Shaping a Minibinder for a VOC Domain Protein

A threonine sits on one strand of our target, offering a partner a hydroxyl for hydrogen bonding and a methyl group for packing. The target is a VOC domain-containing protein from Alphaproteobacteria, and the partner is a helical minibinder of 77 residues. Every structure and every effect described here comes from computational prediction rather than measurement.

The target sequence: MTLSMRRIVLFTKNMPGMMAFYRDVLGLKVRKDEKGWKEFDANGCVIALHNGTSAVGRRPPKIGFWAKDIPAARQELVGRGAKMSKLMTGGGLVRCEGKDPDGNPFSISDRA

The starting binder: SGLSDEEKRKLAEAKMSEAVKIVVEHSKKAKDKKKAARKDKKVNKALGEAQKAEDNPKKWLKATEKLLAKAKKIVAS

Predicted structure:
């Protein structure tokens, strides 16, 4: 049996703000737009938003996005309203980090 | 005669991307990992300083020009 990672579900009490962030700031294509349930195409995986209590723990999972040109991607995200960390290089990689409106962490990196 | 703010930002973005590419490729090929880590620290400091200017197109372009020159020097050292 082979499992494929299909979707990550985030619970939120702020559906409008979270919808706007994933659609307009991250630029992900809307896959479904239903009451209490939104889906975004993350290019090989689905990110879904579900109405519900959101509690970000002490060390939450981090969604890692890939981009070809991380400095350029960071500048685009900042221009769209994301608050991004400074760029960091190390081990032959470059990355930076951000948080969505609910405080869920994500990163962008050139790690394949 | 002068570049628009948008043109300055695009040029600065290109210089930033080139600087990062130079350092990342050097670090991938480095045999001495301690020396490469020290070079990464110097680059990260220079990146942080350059990024302080990112809200001003003129200063941002100048900062990324300096960063690119510094990145070339660091990898050559």
């Amino acid at each position: 049996m082979t499992l494929s990672m299909r979707r990550i579900v985030l619970f939120t009490k702020n559906m409008p703000g979270m919808m706007a962030f994933y659609r307009d700031v991250l630029g992900l294509k809307v896959r479904k737009d239903e009451k209490g349930w939104k889906e975004f195409d993350a290019n090989g995986c689905v990110i879904a938003l579900h109405n519900g209590t959101s509690a970000v723990g002490r060390r939450p999972p981090k969604i890692g996005f890939w981009a070809k040109d991380i400095p350029a991607a960071r500048q685009e995200l900042v221009g769209r309203g994301a608050k991004m960390s400074k760029l960091m290089t190390g081990g032959g990689l470059v990355r930076c980090e951000g948080k969505d409106p609910d405080g869920n962490p994500f990163s962008i990196s050139d790690r394949a | 005669s002068g570049l628009s703010d948008e043109e300055k930002r695009k040029l600065a973005e290109a210089k930033m991307s080139e600087a990062v590419k130079i350092v990342v490729e050097h670090s991938k090929k480095a045999k001495d990992k301690k020396k490469a880590a020290r070079k990464d620290k110097k680059v990260n400091k220079a990146l942080g300083e350059a990024q302080k200017a990112e809200d001003n197109p003129k200063k941002w372009l100048k900062a990324t020009e300096k960063l690119l020159a510094k990145a070339k020097k660091i990898v050559a050292s």

That threonine is T89. At the start, the binder's second helix meets it with D40 and N44, then continues past the target's L87, K86 and R74. The first helix runs from the target's Q75, A72, P71 and D69 toward V94 and G92. Every swap is made in the binder, on the best design so far.

Can you tell me whether M16->I, in the first helix, improves or worsens predicted binding? It improves it, and the swap stays. Methionine lies against the target's P71 and L87, while isoleucine reaches only L87, and the binder's S27 loses its hydrogen bond to the backbone of target G92. These losses do not explain the gain.

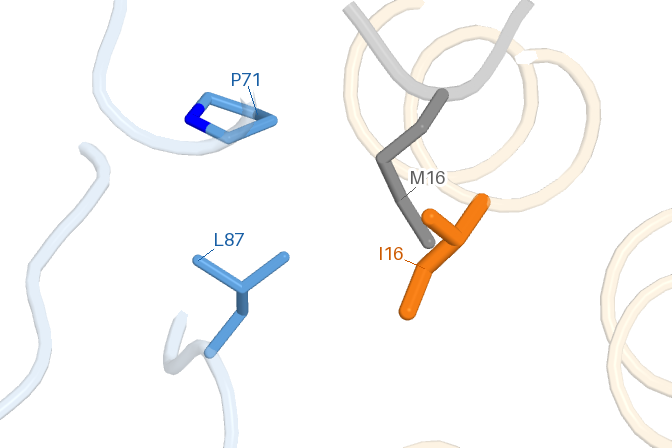
M16->I beside target P71 and L87, with the old side chain in gray, the new one in orange and target residues in blue. Only one of the repeated predictions is pictured each time, with dashes for its possible hydrogen bonds; a bond that most other predictions lack is treated as absent in the text.

Where does the mutant E13->V, a turn earlier, stand relative to the best design so far? It is predicted to be ahead, and we carry it forward. Glutamate touches only the target's Q75 here, whereas valine meets P71, A72 and Q75. The binder's I16 shifts from target L87 to P71, and its S17 gains contact with P71 and a hydrogen bond to D69. A compact nonpolar side chain probably suits this proline and alanine patch better than a charged one.

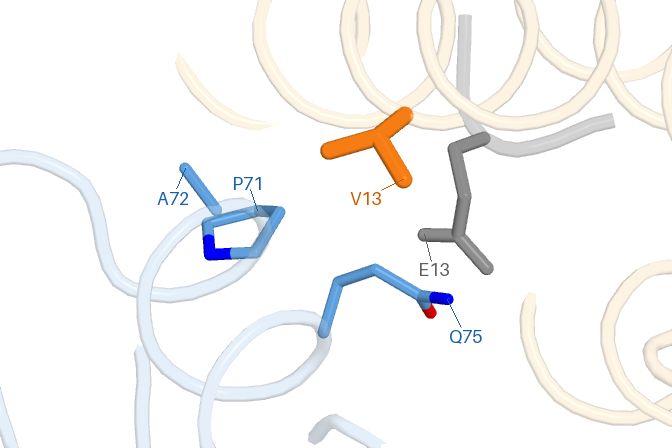
E13->V with target P71, A72 and Q75.

Are V13->R and, in the second helix, D40->E harmful or helpful to the modelled complex? Very harmful. Before the swaps, valine covers the target's P71 patch, and aspartate bonds to T89 and touches G90. Afterward the binder cannot be placed reliably. Both replacements are longer and may fit poorly, but we cannot divide the blame.

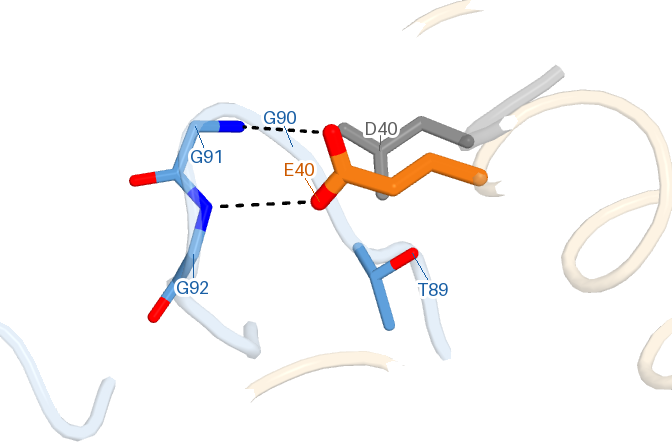
D40->E with target T89, G90, G91 and G92.

Suppose the first helix acquires V24->F: which way would binding move? Downward, the prediction says. Valine rests on the target's G92 and L93, and the ring keeps only G92. Although some contacts appear elsewhere, the binder's V20 comes away from target P71 and T89, suggesting that the extra bulk disturbs how the helix sits.

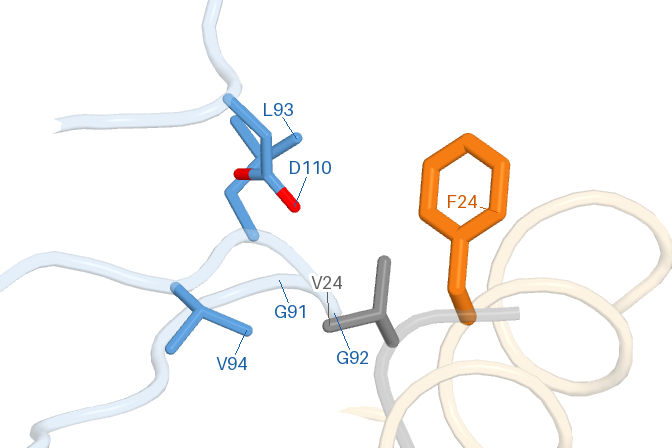
V24->F with target G91, G92, L93, V94 and D110.

Does N44->Q, in the second helix, bring about stronger binding? No, predicted binding weakens. Asparagine lies against the target's M88 and hydrogen-bonds to both the backbone and the side chain of T89. Glutamine does all this and also bonds to the L87 backbone, so the contacts alone do not account for the loss. Perhaps the longer side chain costs more to hold in place.

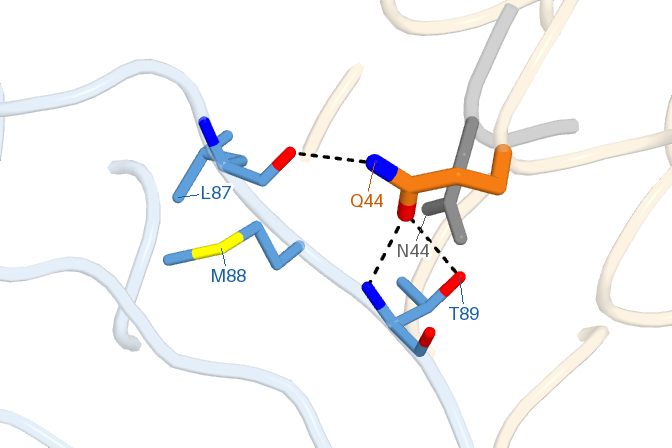
N44->Q with target L87, M88 and T89.

Do R9->K in the first helix and D40->P in the second improve or worsen computed binding? They worsen it greatly. Arginine only grazes the target's Q75, while aspartate bonds to T89 and touches G90, and neither replacement holds a lasting contact. Proline removes a hydrogen bond and can distort a helix, which makes it the likelier culprit, though the pair cannot prove that.

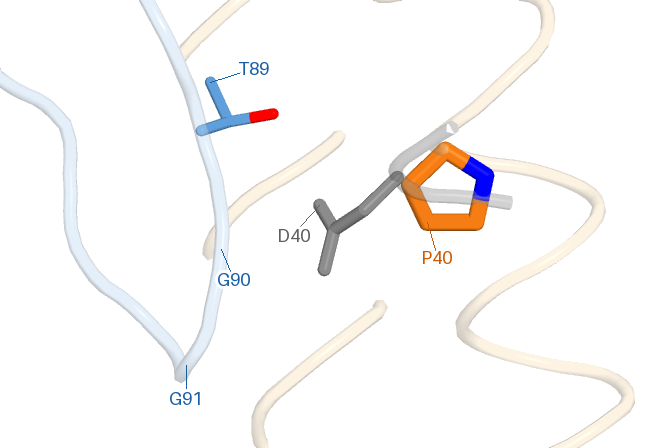
D40->P with target T89, G90 and G91.

Where would you place N44->S against the best design so far? The prediction puts it behind. Serine merely brushes the target's T89, giving up asparagine's hydrogen bonds there and its contact with M88. Since the longer glutamine also falls behind, this position seems to need a polar group at a particular reach.

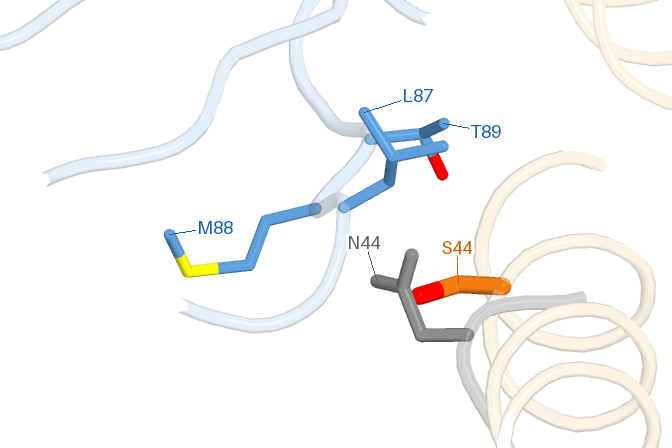
N44->S with target L87, M88 and T89.

Is V43->F, next door in the second helix, harmful or helpful? It is predicted to help, and it joins I16 and V13 in the best design so far. Valine scarcely reaches the target's T89, but phenylalanine settles against it, and the binder's V24 now meets T89 too. The ring plausibly covers the threonine's nonpolar surface while leaving its hydrogen bonds intact.

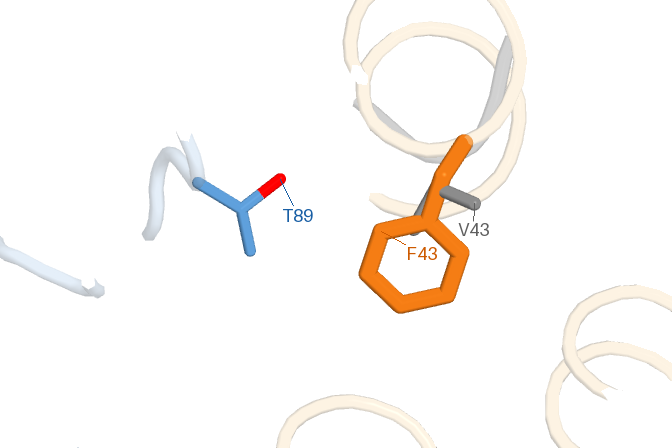
V43->F with target T89.

If we now make F43->I together with N44->Q, which way is binding expected to move? Downward. Isoleucine hardly touches the target's T89, and the binder's V24 contact and D40 hydrogen bond with that threonine both disappear. Glutamine again adds a bond to the target's L87 backbone. Because glutamine already does worse alone, we cannot tell how much losing the ring costs.

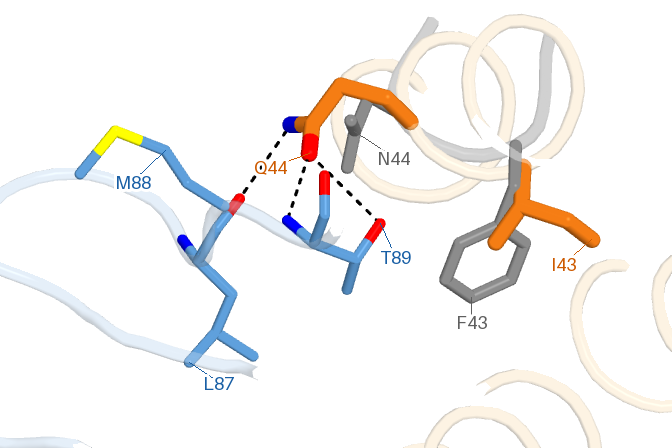
F43->I and N44->Q with target L87, M88 and T89.

Does S17->I, in the first helix, give stronger binding than the best design so far? No, predicted binding weakens sharply. Both side chains touch the target's P71, but only serine can hydrogen-bond to D69. Farther off, the binder's V24 leaves target T89 and L93, and its D40 loses the bond to T89. Replacing a small hydroxyl with a hydrocarbon branch beside a carboxylate may unsettle the whole fit.

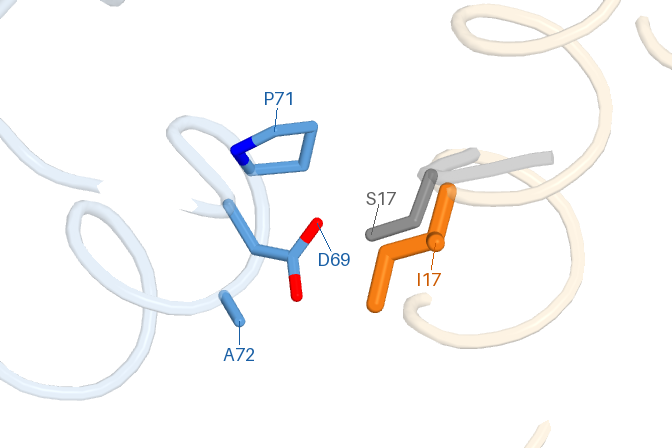
S17->I with target D69, P71 and A72.

Can you tell whether D55->N, in the loop after the second helix, improves or worsens binding? Neither: it looks neutral in the prediction, and the aspartate stays. Neither residue makes lasting contact with the target, so this charge appears to matter little.

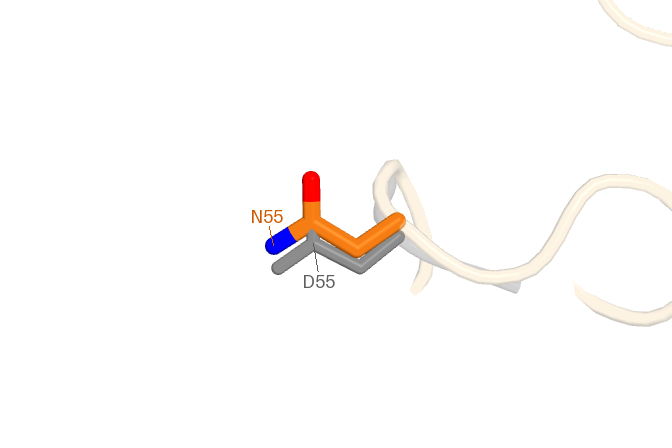
D55->N, with no target residue close enough to be drawn.

Where does a mutant with K15->F in the first helix and W60->F in the third stand? Ahead in predicted binding, so both swaps are kept. Neither position holds on to the target before or after, and the contacts offer no explanation. The binder's own packing might change, but that is conjecture, and neither swap can take the credit alone.

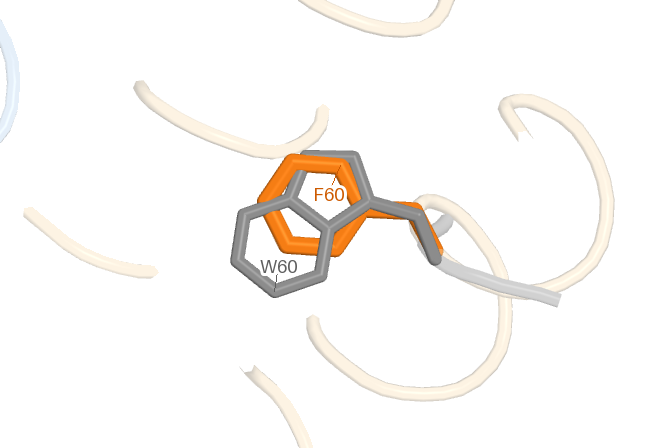
W60->F, with no target residue close enough to be drawn.

Is V20->L, in the first helix, harmful or helpful to the modelled complex? Harmful. Leucine meets the same target residues as valine, namely P71, T89 and V94. Its neighbors pay, however: the binder's S17 loses target P71, and its V24 loses T89 and L93. One extra carbon may be enough to prop the helix away from the surface.

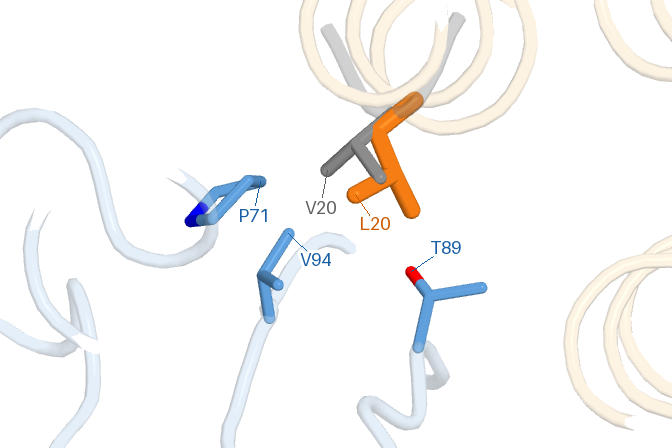
V20->L with target P71, T89 and V94.

Imagine L47->H in the second helix: which direction would binding take? Steeply downward, by the prediction. Leucine rests on the target's L87, and histidine touches both L87 and K86. Meanwhile the binder's Q51, V13 and V20 lose target K86, P71 and T89, respectively. A polar ring is probably a poor substitute in a pairing of two leucines.

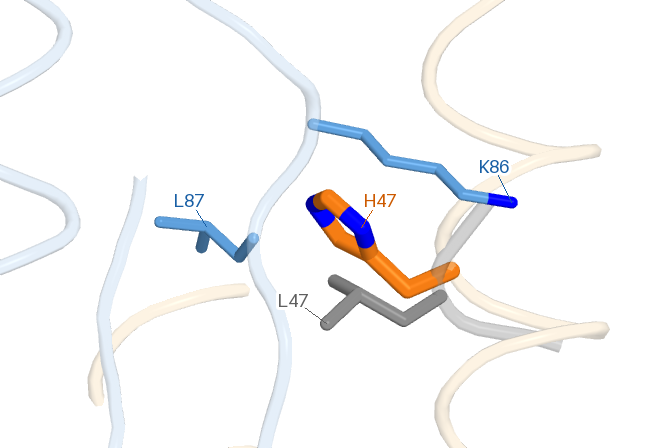
L47->H with target K86 and L87.

Does D40->F bring about stronger binding? No, computed binding is much weaker. The ring lies against the target's T89 and G90 but cannot make aspartate's hydrogen bond to T89. The binder's S27 also loses its bond to the target's G92 backbone, and its V24 leaves T89 and L93. Phenylalanine suits position 43, yet this approach to the same threonine seems to call for something short and polar.

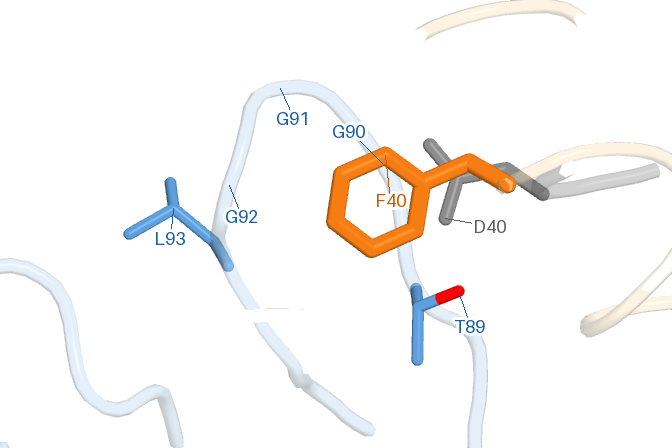
D40->F with target T89, G90, G91, G92 and L93.

Would you say V24->A improves or worsens predicted binding? It worsens it. Valine spans the target's T89, G92 and L93, while alanine reaches only G92. The binder's D40 also lets go of T89 and bonds to the target's G91 backbone instead. Alanine and phenylalanine both lose L93, so valine's intermediate size appears to fit best.

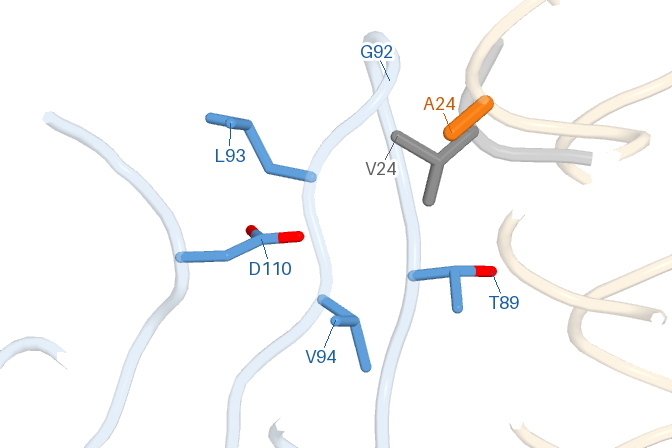
V24->A with target T89, G92, L93, V94 and D110.

Where does N44->M combined with L47->K stand relative to the best design so far? Far behind in the prediction, with no dependable arrangement of the complex to inspect. Methionine lacks the amide that bonds to the target's T89, and lysine brings a charge where leucine meets L87. Either swap, or both, could be responsible.

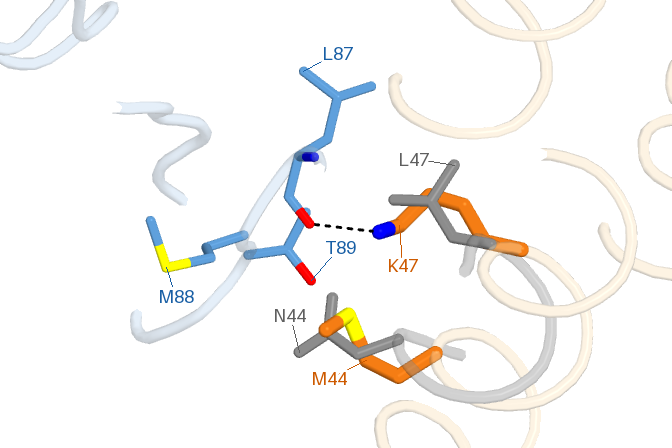
N44->M and L47->K with target L87, M88 and T89.

Are L47->S and Q51->L, a turn apart in the second helix, harmful or helpful? The pair is predicted to be roughly neutral, and it is not kept. Serine only skims the target's L87. The new leucine gives up glutamine's bond to the L87 backbone, but still touches K86 and L87 and adds R74. Packing gained at one position may offset packing lost at the other, though neither swap is tested alone.

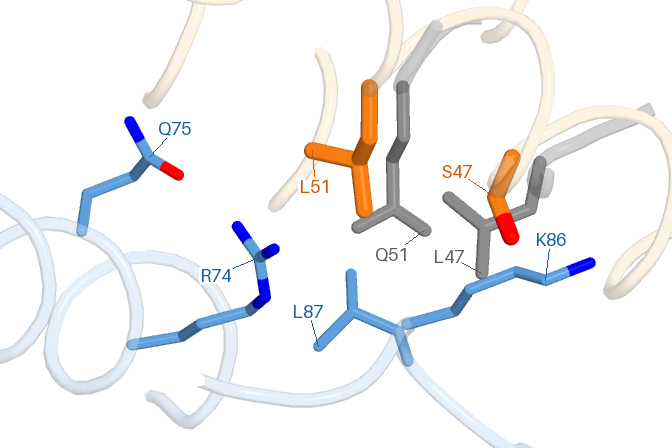
L47->S and Q51->L with target R74, Q75, K86 and L87.

The best design overall carries E13->V, K15->F, M16->I, V43->F and W60->F. It is predicted to bind far better than the start, and its interface is modelled with confidence.

Its sequence: SGLSDEEKRKLAVAFISEAVKIVVEHSKKAKDKKKAARKDKKFNKALGEAQKAEDNPKKFLKATEKLLAKAKKIVAS

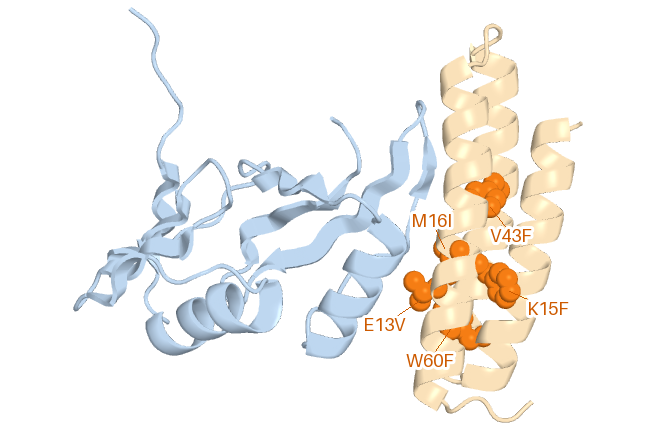
The whole final complex, with the target in pale blue, the binder in pale orange and the side chains that differ from the start as orange spheres.

So what does this target want from a binder? Along the first helix, the predictions favor compact, branched nonpolar side chains: V13 and I16 at the target's P71 patch, V20 between its P71, T89 and V94, and V24 against its T89, G92 and L93. Among them they favor a small hydroxyl, S17, facing target D69.

Around the target's T89, they favor the binder's short polar D40 and N44 for hydrogen bonds, with the ring of F43 alongside. Binder L47 supplies nonpolar contact with target L87 and binder Q51 bonds to its backbone, although serine and leucine together at those positions do about as well. The binder's E54 forms a salt bridge with target R74 that no swap tests, and its F15 and F60 are favored as a pair without steady target contact.

The predictions argue against more bulk at binder position 20, a much larger or smaller residue at 24, a nonpolar one at 17 or 40, a change of reach at 44, and histidine at 47. When a swap adds a contact, check what its neighbors give up, because the favored side chains here tend to leave the rest of the interface in place.